The target was the 8-oxo-dGTP pyrophosphatase MutT, a NUDIX family protein from Rhodobacterales.

Target sequence: MHPRDLPPTPKALAAVLRGPGTARELLVFTHPLTGDQLPKGTIEPQEDPATAAIRELREESGLSLAGPHPIGTWHRPWEPGYAAPQLWHLFTFEAPRDLPECWAHEAEGSPAEAGLIFAYRWEALTPALAGAMRPLFAPVVRLILAAQTQDAAPKGGA

Starting minibinder sequence: MAKLSKKELEELAKEINEAGGDREILRGFQILLINNFGDKPKLAEIYKKFPKKVREDFKKYVKEKLPYMDEDDREEVEALLKLLEEAEE

Backbone model:
Amino acid sequence: MHPRDLPPTPKALAAVLRGPGTARELLVFTHPLTGDQLPKGTIEPQEDPATAAIRELREESGLSLAGPHPIGTWHRPWEPGYAAPQLWHLFTFEAPRDLPECWAHEAEGSPAEAGLIFAYRWEALTPALAGAMRPLFAPVVRLILAAQTQDAAPKGGA
Amino acid sequence: MAKLSKKELEELAKEINEAGGDREILRGFQILLINNFGDKPKLAEIYKKFPKKVREDFKKYVKEKLPYMDEDDREEVEALLKLLEEAEE
């Protein structure tokens, strides 16, 4: 079976947001080896996607937040060099008011990330942010932005 | 965030070289990478100024992670290692 026809590898992504809709900010980090991105990781076998988002957020940022709001998925088609397509499950979290303006976190979890220093900061959630991130993350930043302009309430709409 | 000048980078490299313990040196070098992400020629120029032990320890640290890296990151990290190795020639 061709890799593009395999079941996609599931990923969970945590988008932490603060501020009112006209001044909404997204939590972004710089990975020392790969650049600007959002907390994301592979959903483990039998793990619920929302649980994976909470876990990845804690491991990669040190934040223990509850209340993930699902905003949908992003299907990443297979590309040469990849084992399969990917399916990213996207969640937003509301930040507590008293988080720092920036911090450095020593990542935990997988051997690939444990001990790396992730540098966190807040960026204005605008169309320009999507173009400023690692290209891999541009589509999901646009999806996050779209979800924030559709639903100003804390709870997602159906 | 604004990129550091060449002089500021040289001063940071001196601070990393003076840091105590292997863990603090590796953390300092990661901070250098974070502040200069996307400017690989500048990183290579500054990297060459570190003591050989620091350079080898950092490359070993990154290489130990490479087999576990997500497909999304592996190619970029391999390119970084190649850049650092070529900078030493």
């Amino acid at each position: 079976m061709h890799p593009r026809d395999l079941p996609p590898t599931p990923k969970a992504l945590a988008a932490v947001l603060r501020g009112p809709g006209t001044a909404r900010e997204l939590l972004v980090f710089t990975h020392p080896l790969t650049g600007d991105q959002l907390p994301k990781g592979t959903i483990e076998p039998q793990e619920d996607p929302a649980t994976a988002a909470i876990r990845e957020l804690r491991e990669e940022s040190g934040l223990s937040l509850a209340g993930p709001h699902p905003i949908g998925t992003w299907h990443r088609p297979w590309e040469p060099g990849y084992a399969a397509p990917q399916l990213w499950h996207l969640f937003t979290f509301e930040a507590p008011r008293d988080l720092p303006e920036c911090w450095a976190h020593e990542a935990e979890g997988s051997p690939a990330e444990a001990g790396l220093i992730f540098a966190y900061r807040w960026e204005a959630l605008t169309p320009a942010l999507a173009g400023a991130m690692r290209p891999l993350f541009a589509p999901v930043v646009r999806l996050i932005l779209a979800a924030q302009t559709q639903d100003a309430a804390p709870k997602g709409g159906a | 965030m604004a990129k550091l000048s060449k002089k500021e980078l040289e001063e940071l490299a001196k601070e990393i070289n003076e840091a105590g313990g292997d863990r603090e040196i590796l953390r300092g070098f990661q901070i250098l990478l974070i502040n200069n992400f996307g400017d690989k020629p500048k990183l290579a120029e500054i990297y060459k100024k570190f003591p050989k032990k620091v350079r080898e320890d950092f490359k070993k640290y990154v290489k130990e992670k490479l087999p576990y890296m997500d497909e999304d990151d592996r190619e970029e990290v391999e390119a970084l290692l190649k850049l650092l190795e070529e900078a030493e020639e």

All structures here were modelled, and every statement about binding is a prediction drawn from those models rather than a measurement.

The first step made the edit M69->Y in the loop between the binder's fourth and fifth helices, where the methionine only grazed the target's L33 and A112. Predicted binding was much weaker, and the starting design remained the current lead. The variant had no reliable pose, so its contacts could not be read. A rigid aromatic ring may have been too bulky for a space that a flexible methionine could occupy.

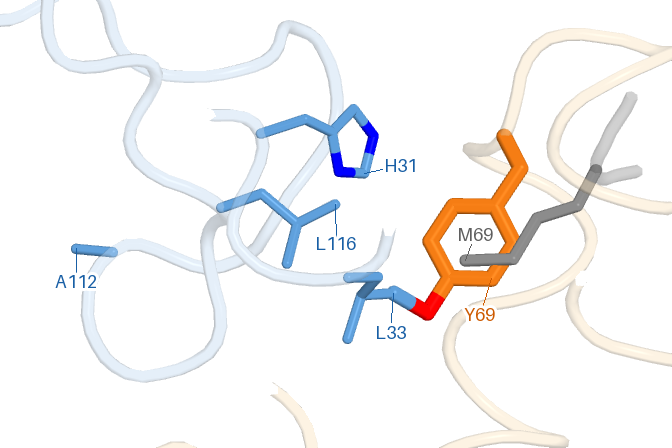
The edit M69->Y beside the target's H31, L33, A112 and L116, with the old side chain in gray, the new one in orange and target residues in blue. In every panel, a dashed line is a polar contact in that particular model; the text follows the consensus of the predictions, so the two can differ.

Next came K65->E, in the fourth helix. The lysine donated hydrogen bonds to the backbone of the target's P111 and A114 and lay against A112 and L116. The result was a large predicted loss, and the edit was dropped. No dependable pose emerged. Glutamate cannot donate hydrogen bonds to backbone carbonyls, and its negative charge was probably unwelcome near the target's E113.

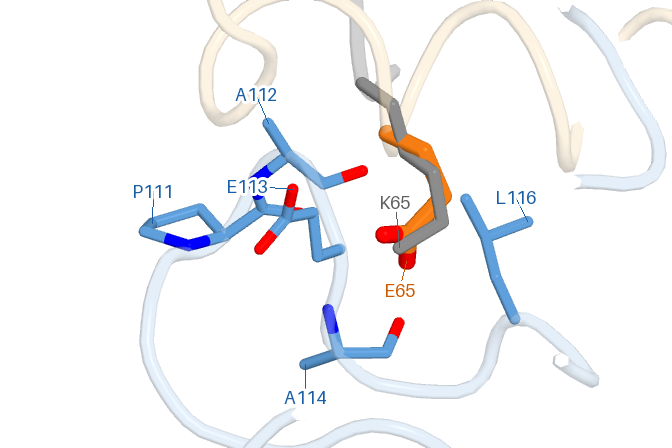
The edit K65->E, laid onto the earlier pose, with the target's P111, A112, E113, A114 and L116.

The third step, L66->M, changed the neighboring residue, a leucine with no lasting contact with the target. Predicted binding was essentially unchanged, and the lead kept its leucine. Methionine stayed clear of the target too. Elsewhere, the binder's D72 lost its salt bridge to the target's K40 and traded a hydrogen bond with Y82 for packing against it. Exchanging similar hydrophobic side chains away from the contact surface apparently mattered little.

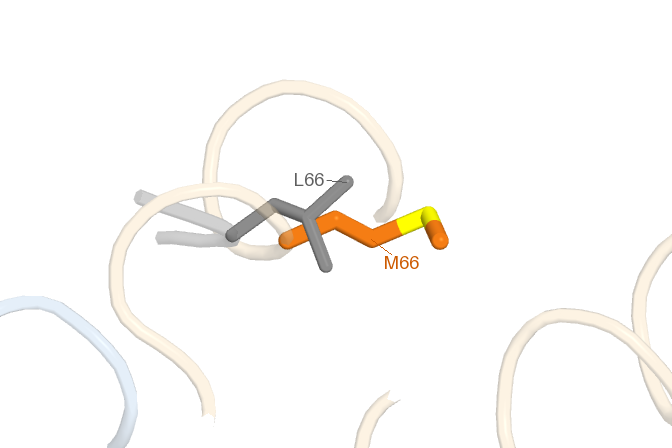
The edit L66->M, with no target residue near enough to be drawn.

With K65->F, an aromatic ring replaced the lysine that bonded to the backbone of the target's P111 and A114 and packed against A112 and L116. A large predicted loss followed, and the lysine was retained. Again the model found no trustworthy pose. Phenylalanine offered hydrophobic surface but, like glutamate, no side-chain hydrogen bond donor. Together the two variants suggested that this target loop needed the lysine's amino group, presented on a long, slender chain.

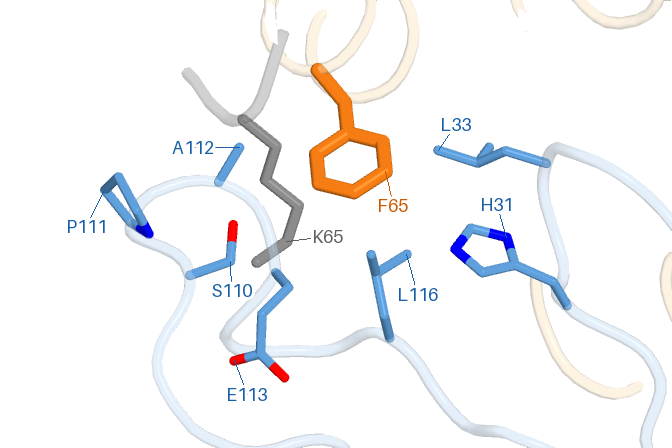
The edit K65->F among the target's H31, L33, S110, P111, A112, E113 and L116.

The edit Q30->H fell in the second helix, where the glutamine rested on the target's P32, L116 and I117 and hydrogen bonded to the backbone of I117. Binding was predicted to be far weaker, so the edit was discarded. The binder took a different pose, in which histidine only brushed the target's L33 and T34. A stiff imidazole probably could not reproduce the reach and geometry that let glutamine pack and bond to a strand at the same time.

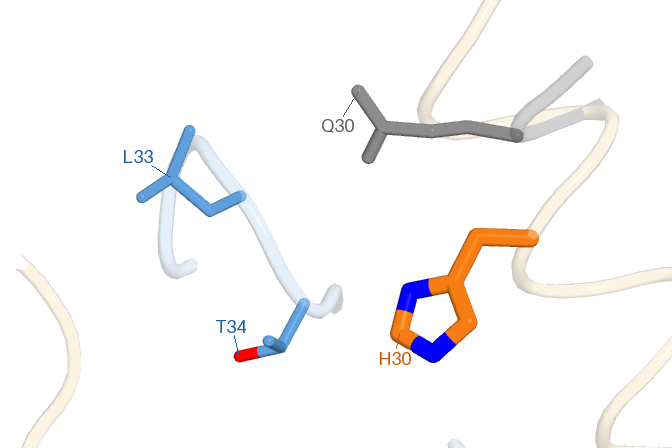
The edit Q30->H near the target's L33 and T34, with the old binder laid onto the new pose.

In the sixth step, Y68->I replaced a fourth-helix tyrosine that packed against the target's P111 and A112. The prediction hardly moved, and the current lead stood. Isoleucine covered the same residues. Nearby contacts were reshuffled: the binder's K65, for example, gained a hydrogen bond to the backbone of the target's A112 but left L116. This patch seemed to require nonpolar contact, with no particular need for a ring or a hydroxyl.

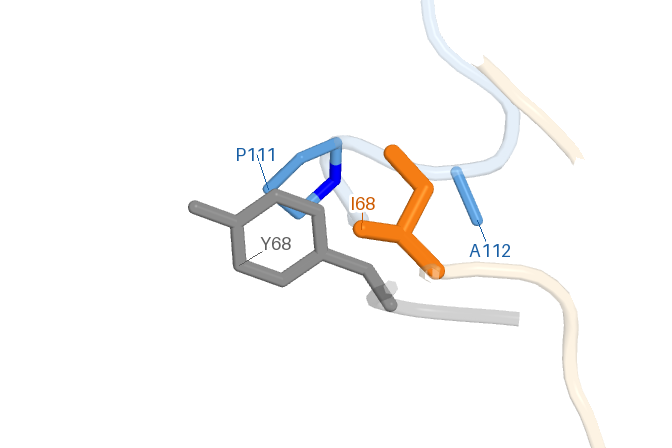
The edit Y68->I beside the target's P111 and A112.

F37->K altered the loop after the second helix, where the phenylalanine lay across the target's L33, T34 and G35. This brought a large predicted loss and was not kept. The pose shifted, leaving lysine in only marginal contact with the target's D36. The second helix also lost contacts, including the salt bridge from its R27 to the target's E106 and the packing of its I34 on I117. A flexible, charged chain was probably a poor substitute for a broad nonpolar face.

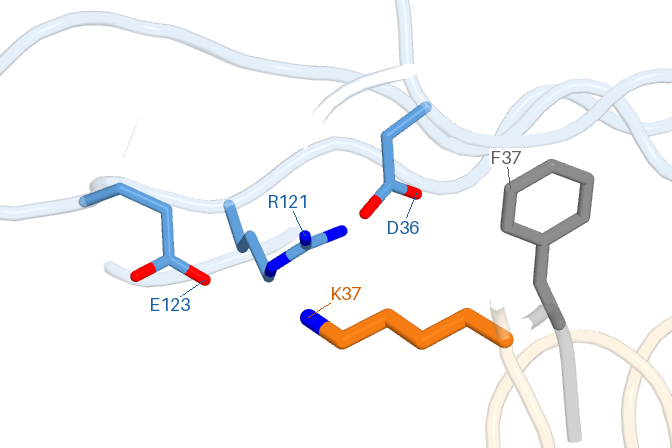
The edit F37->K with the target's D36, R121 and E123, the old binder laid onto the new pose.

The eighth step introduced G21->N in the loop before the second helix, at a glycine that had no steady contact with the target. Predicted binding was stronger, and this variant became the current lead. Asparagine made no steady contact either. The binder's D72 gained a salt bridge to the target's K11 and lost its hydrogen bond to Y82, while the binder's R27 lost its salt bridge to E106. These exchanges did not clearly explain the gain, and an indirect effect on the binder's loop was only a possibility.

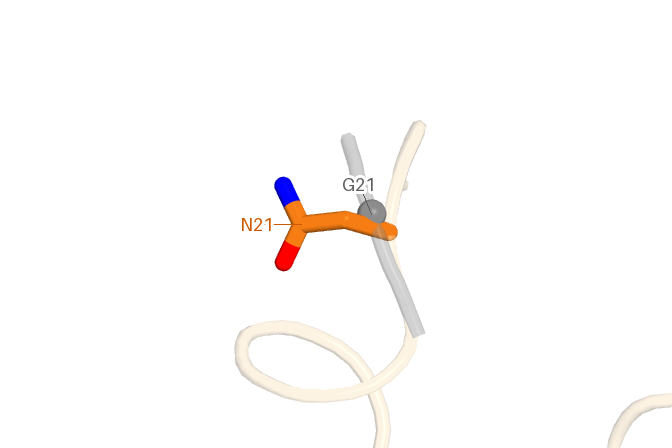
The edit G21->N, with the old binder laid onto the new pose and no target residue close enough to show.

On that background, D70->T replaced an aspartate in the loop before the fifth helix, which formed a salt bridge with the target's K11. Predicted binding fell sharply, and the aspartate stayed. The variant could not be placed on the target with confidence. Threonine is polar but neutral, so the likely cost was the missing negative charge opposite a basic patch, although the loop's shape may also have depended on aspartate.

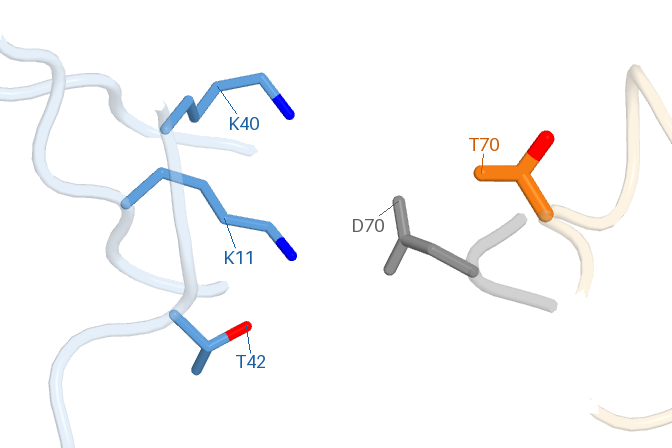
The edit D70->T facing the target's K11, K40 and T42.

D73->L followed, in the fifth helix. This aspartate packed on the target's T34 and formed a salt bridge with R134, but it also sat close to the like charge of E113. The outcome was a large predicted loss, leaving the lead as it was. No reliable pose was obtained. Leucine would have removed any repulsion from E113, but it could not pair with R134, and that pairing was probably worth more.

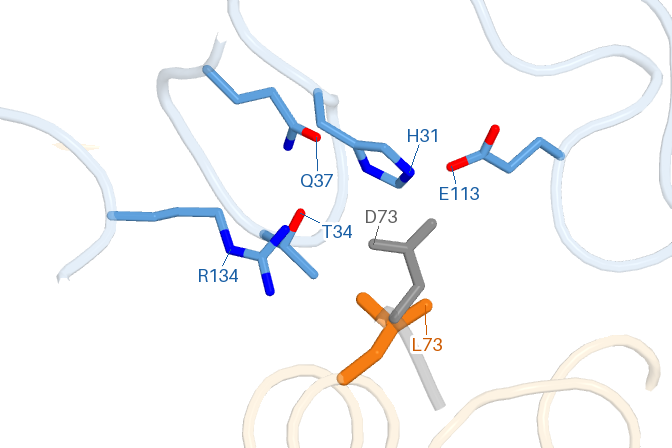
The edit D73->L among the target's H31, T34, Q37, E113 and R134.

The eleventh step made E71->P at the start of the fifth helix, where the glutamate packed on the target's Y82 and hydrogen bonded to the backbone of A83. Predicted binding stayed about level, and the edit was not adopted. Proline packed against the target's G81 and Y82, while the binder's D72 regained its hydrogen bond to Y82 and lost its salt bridges to K11 and K40. Proline often fits the beginning of a helix, and its packing may have offset the lost polar contacts.

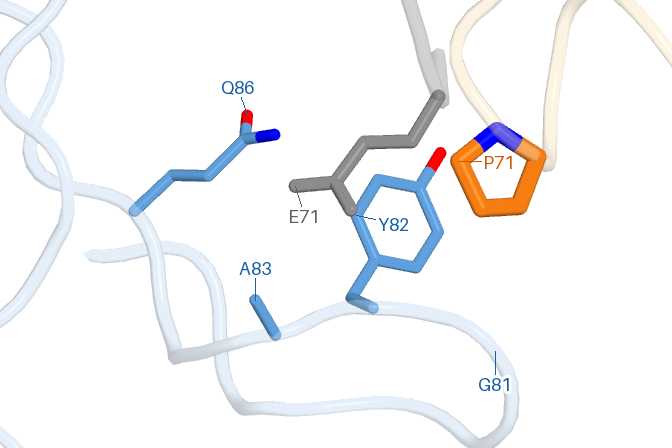
The edit E71->P beside the target's G81, Y82, A83 and Q86.

D73->I returned to the aspartate that touched the target's T34, paired with R134 and lay near E113. Predicted binding was much weaker, and the edit was set aside. Isoleucine still packed on T34, but the salt bridge was gone, and the binder's E71 lost its contacts with the target's Y82 and A83. Taken with the leucine variant, this suggested that nonpolar packing could not replace the carboxylate here.

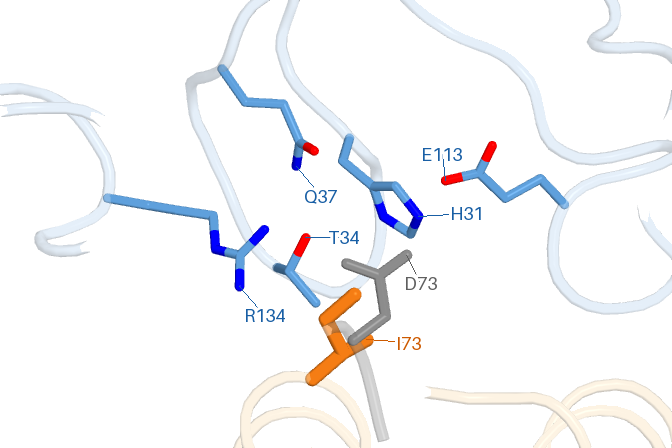
The edit D73->I with the target's H31, T34, Q37, E113 and R134.

The next edit, F37->G, removed the side chain that covered the target's L33, T34 and G35. It produced a large predicted loss, so phenylalanine remained. Glycine made no sustained contact, and the binder's I34 came away from the target's P32, although the binder's own K40 now reached the target's T34. Since lysine and glycine both gave up the ring's packing, the loss of that packing was the simplest explanation for both results.

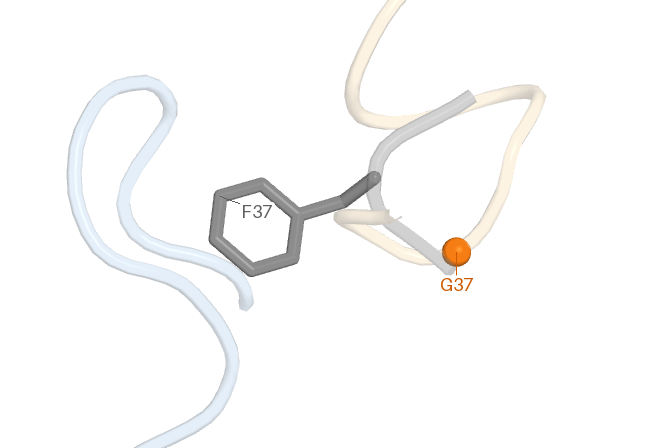
The edit F37->G, with the old binder laid onto the new pose and no target residue within drawing range.

In the fourteenth step, D57->L replaced a fourth-helix aspartate that had no persistent contact with the target. There was a predicted gain, and the variant, carrying both N21 and L57, became the current lead. Leucine did not engage the target either. The binder's Q30 gained packing on the target's I117, its K65 shifted its packing from A112 to L33, and its V77 left L33. Leucine favors helices more than aspartate does and may have steadied this one, but the contacts alone did not establish a cause.

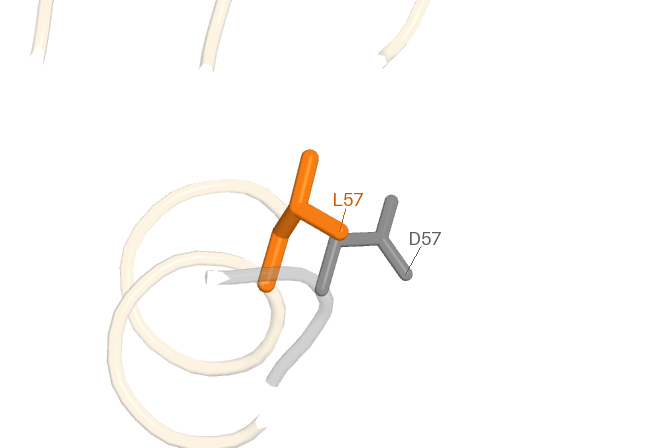
The edit D57->L, with no target residue close enough to appear.

G38->D then changed the loop glycine beside the binder's F37, a residue with no steady target contact. Predicted binding was weaker, and the glycine was kept. In a different pose, the aspartate packed against the target's R134, P135 and L136, formed a salt bridge with R134 and hydrogen bonded to the backbone of L136. These contacts came with a rearranged interface and apparently did not make up for the one it replaced. The loop may also have relied on glycine's backbone freedom.

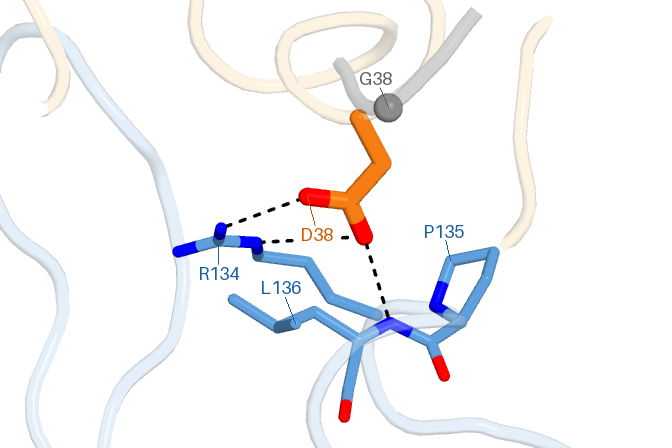
The edit G38->D with the target's R134, P135 and L136, the old binder laid onto the new pose.

The best design overall combined G21->N and D57->L. Its interface was modelled with confidence, and its predicted binding was far stronger than that of the starting design.

Final minibinder sequence: MAKLSKKELEELAKEINEAGNDREILRGFQILLINNFGDKPKLAEIYKKFPKKVRELFKKYVKEKLPYMDEDDREEVEALLKLLEEAEE

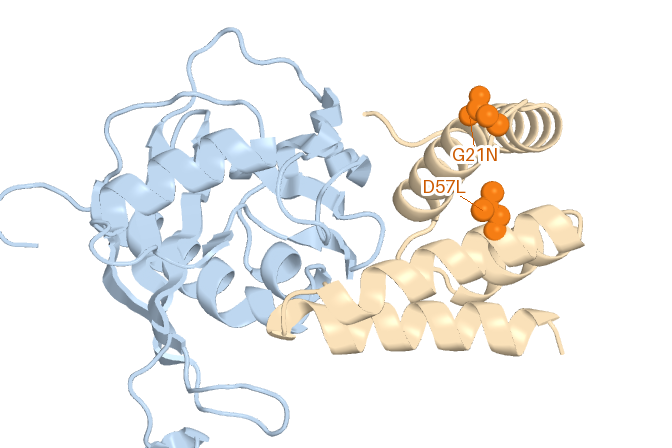
The whole final complex, with the target in pale blue, the binder in pale orange and the side chains that differ from the start as orange spheres.

Against this target, the predictions favor a binder that combines close packing with well-placed polar groups. They favor a broad hydrophobic side chain at binder position 37, over the target's L33 to G35, and glutamine at 30, bonding to the backbone of G115 and I117. Lysine at 65 suits the backbone of the target's P111 and A114, and acidic residues at 70 and 73 suit its K11 and R134. The binder's D72, paired with the target's K11, K40 and R76, and its I34, packed on T30, P32, I117 and A119, also belong to the modelled core, though neither was edited.

The predictions allow more freedom at binder positions 66, 68 and 71, which tolerated methionine, isoleucine and proline respectively. They favor asparagine at 21 and leucine at 57, both away from the contact surface. They argue against neutralizing 70 or 73, removing the hydrogen bond donor at 65 or the ring at 37, and placing histidine at 30, tyrosine at 69 or aspartate at 38.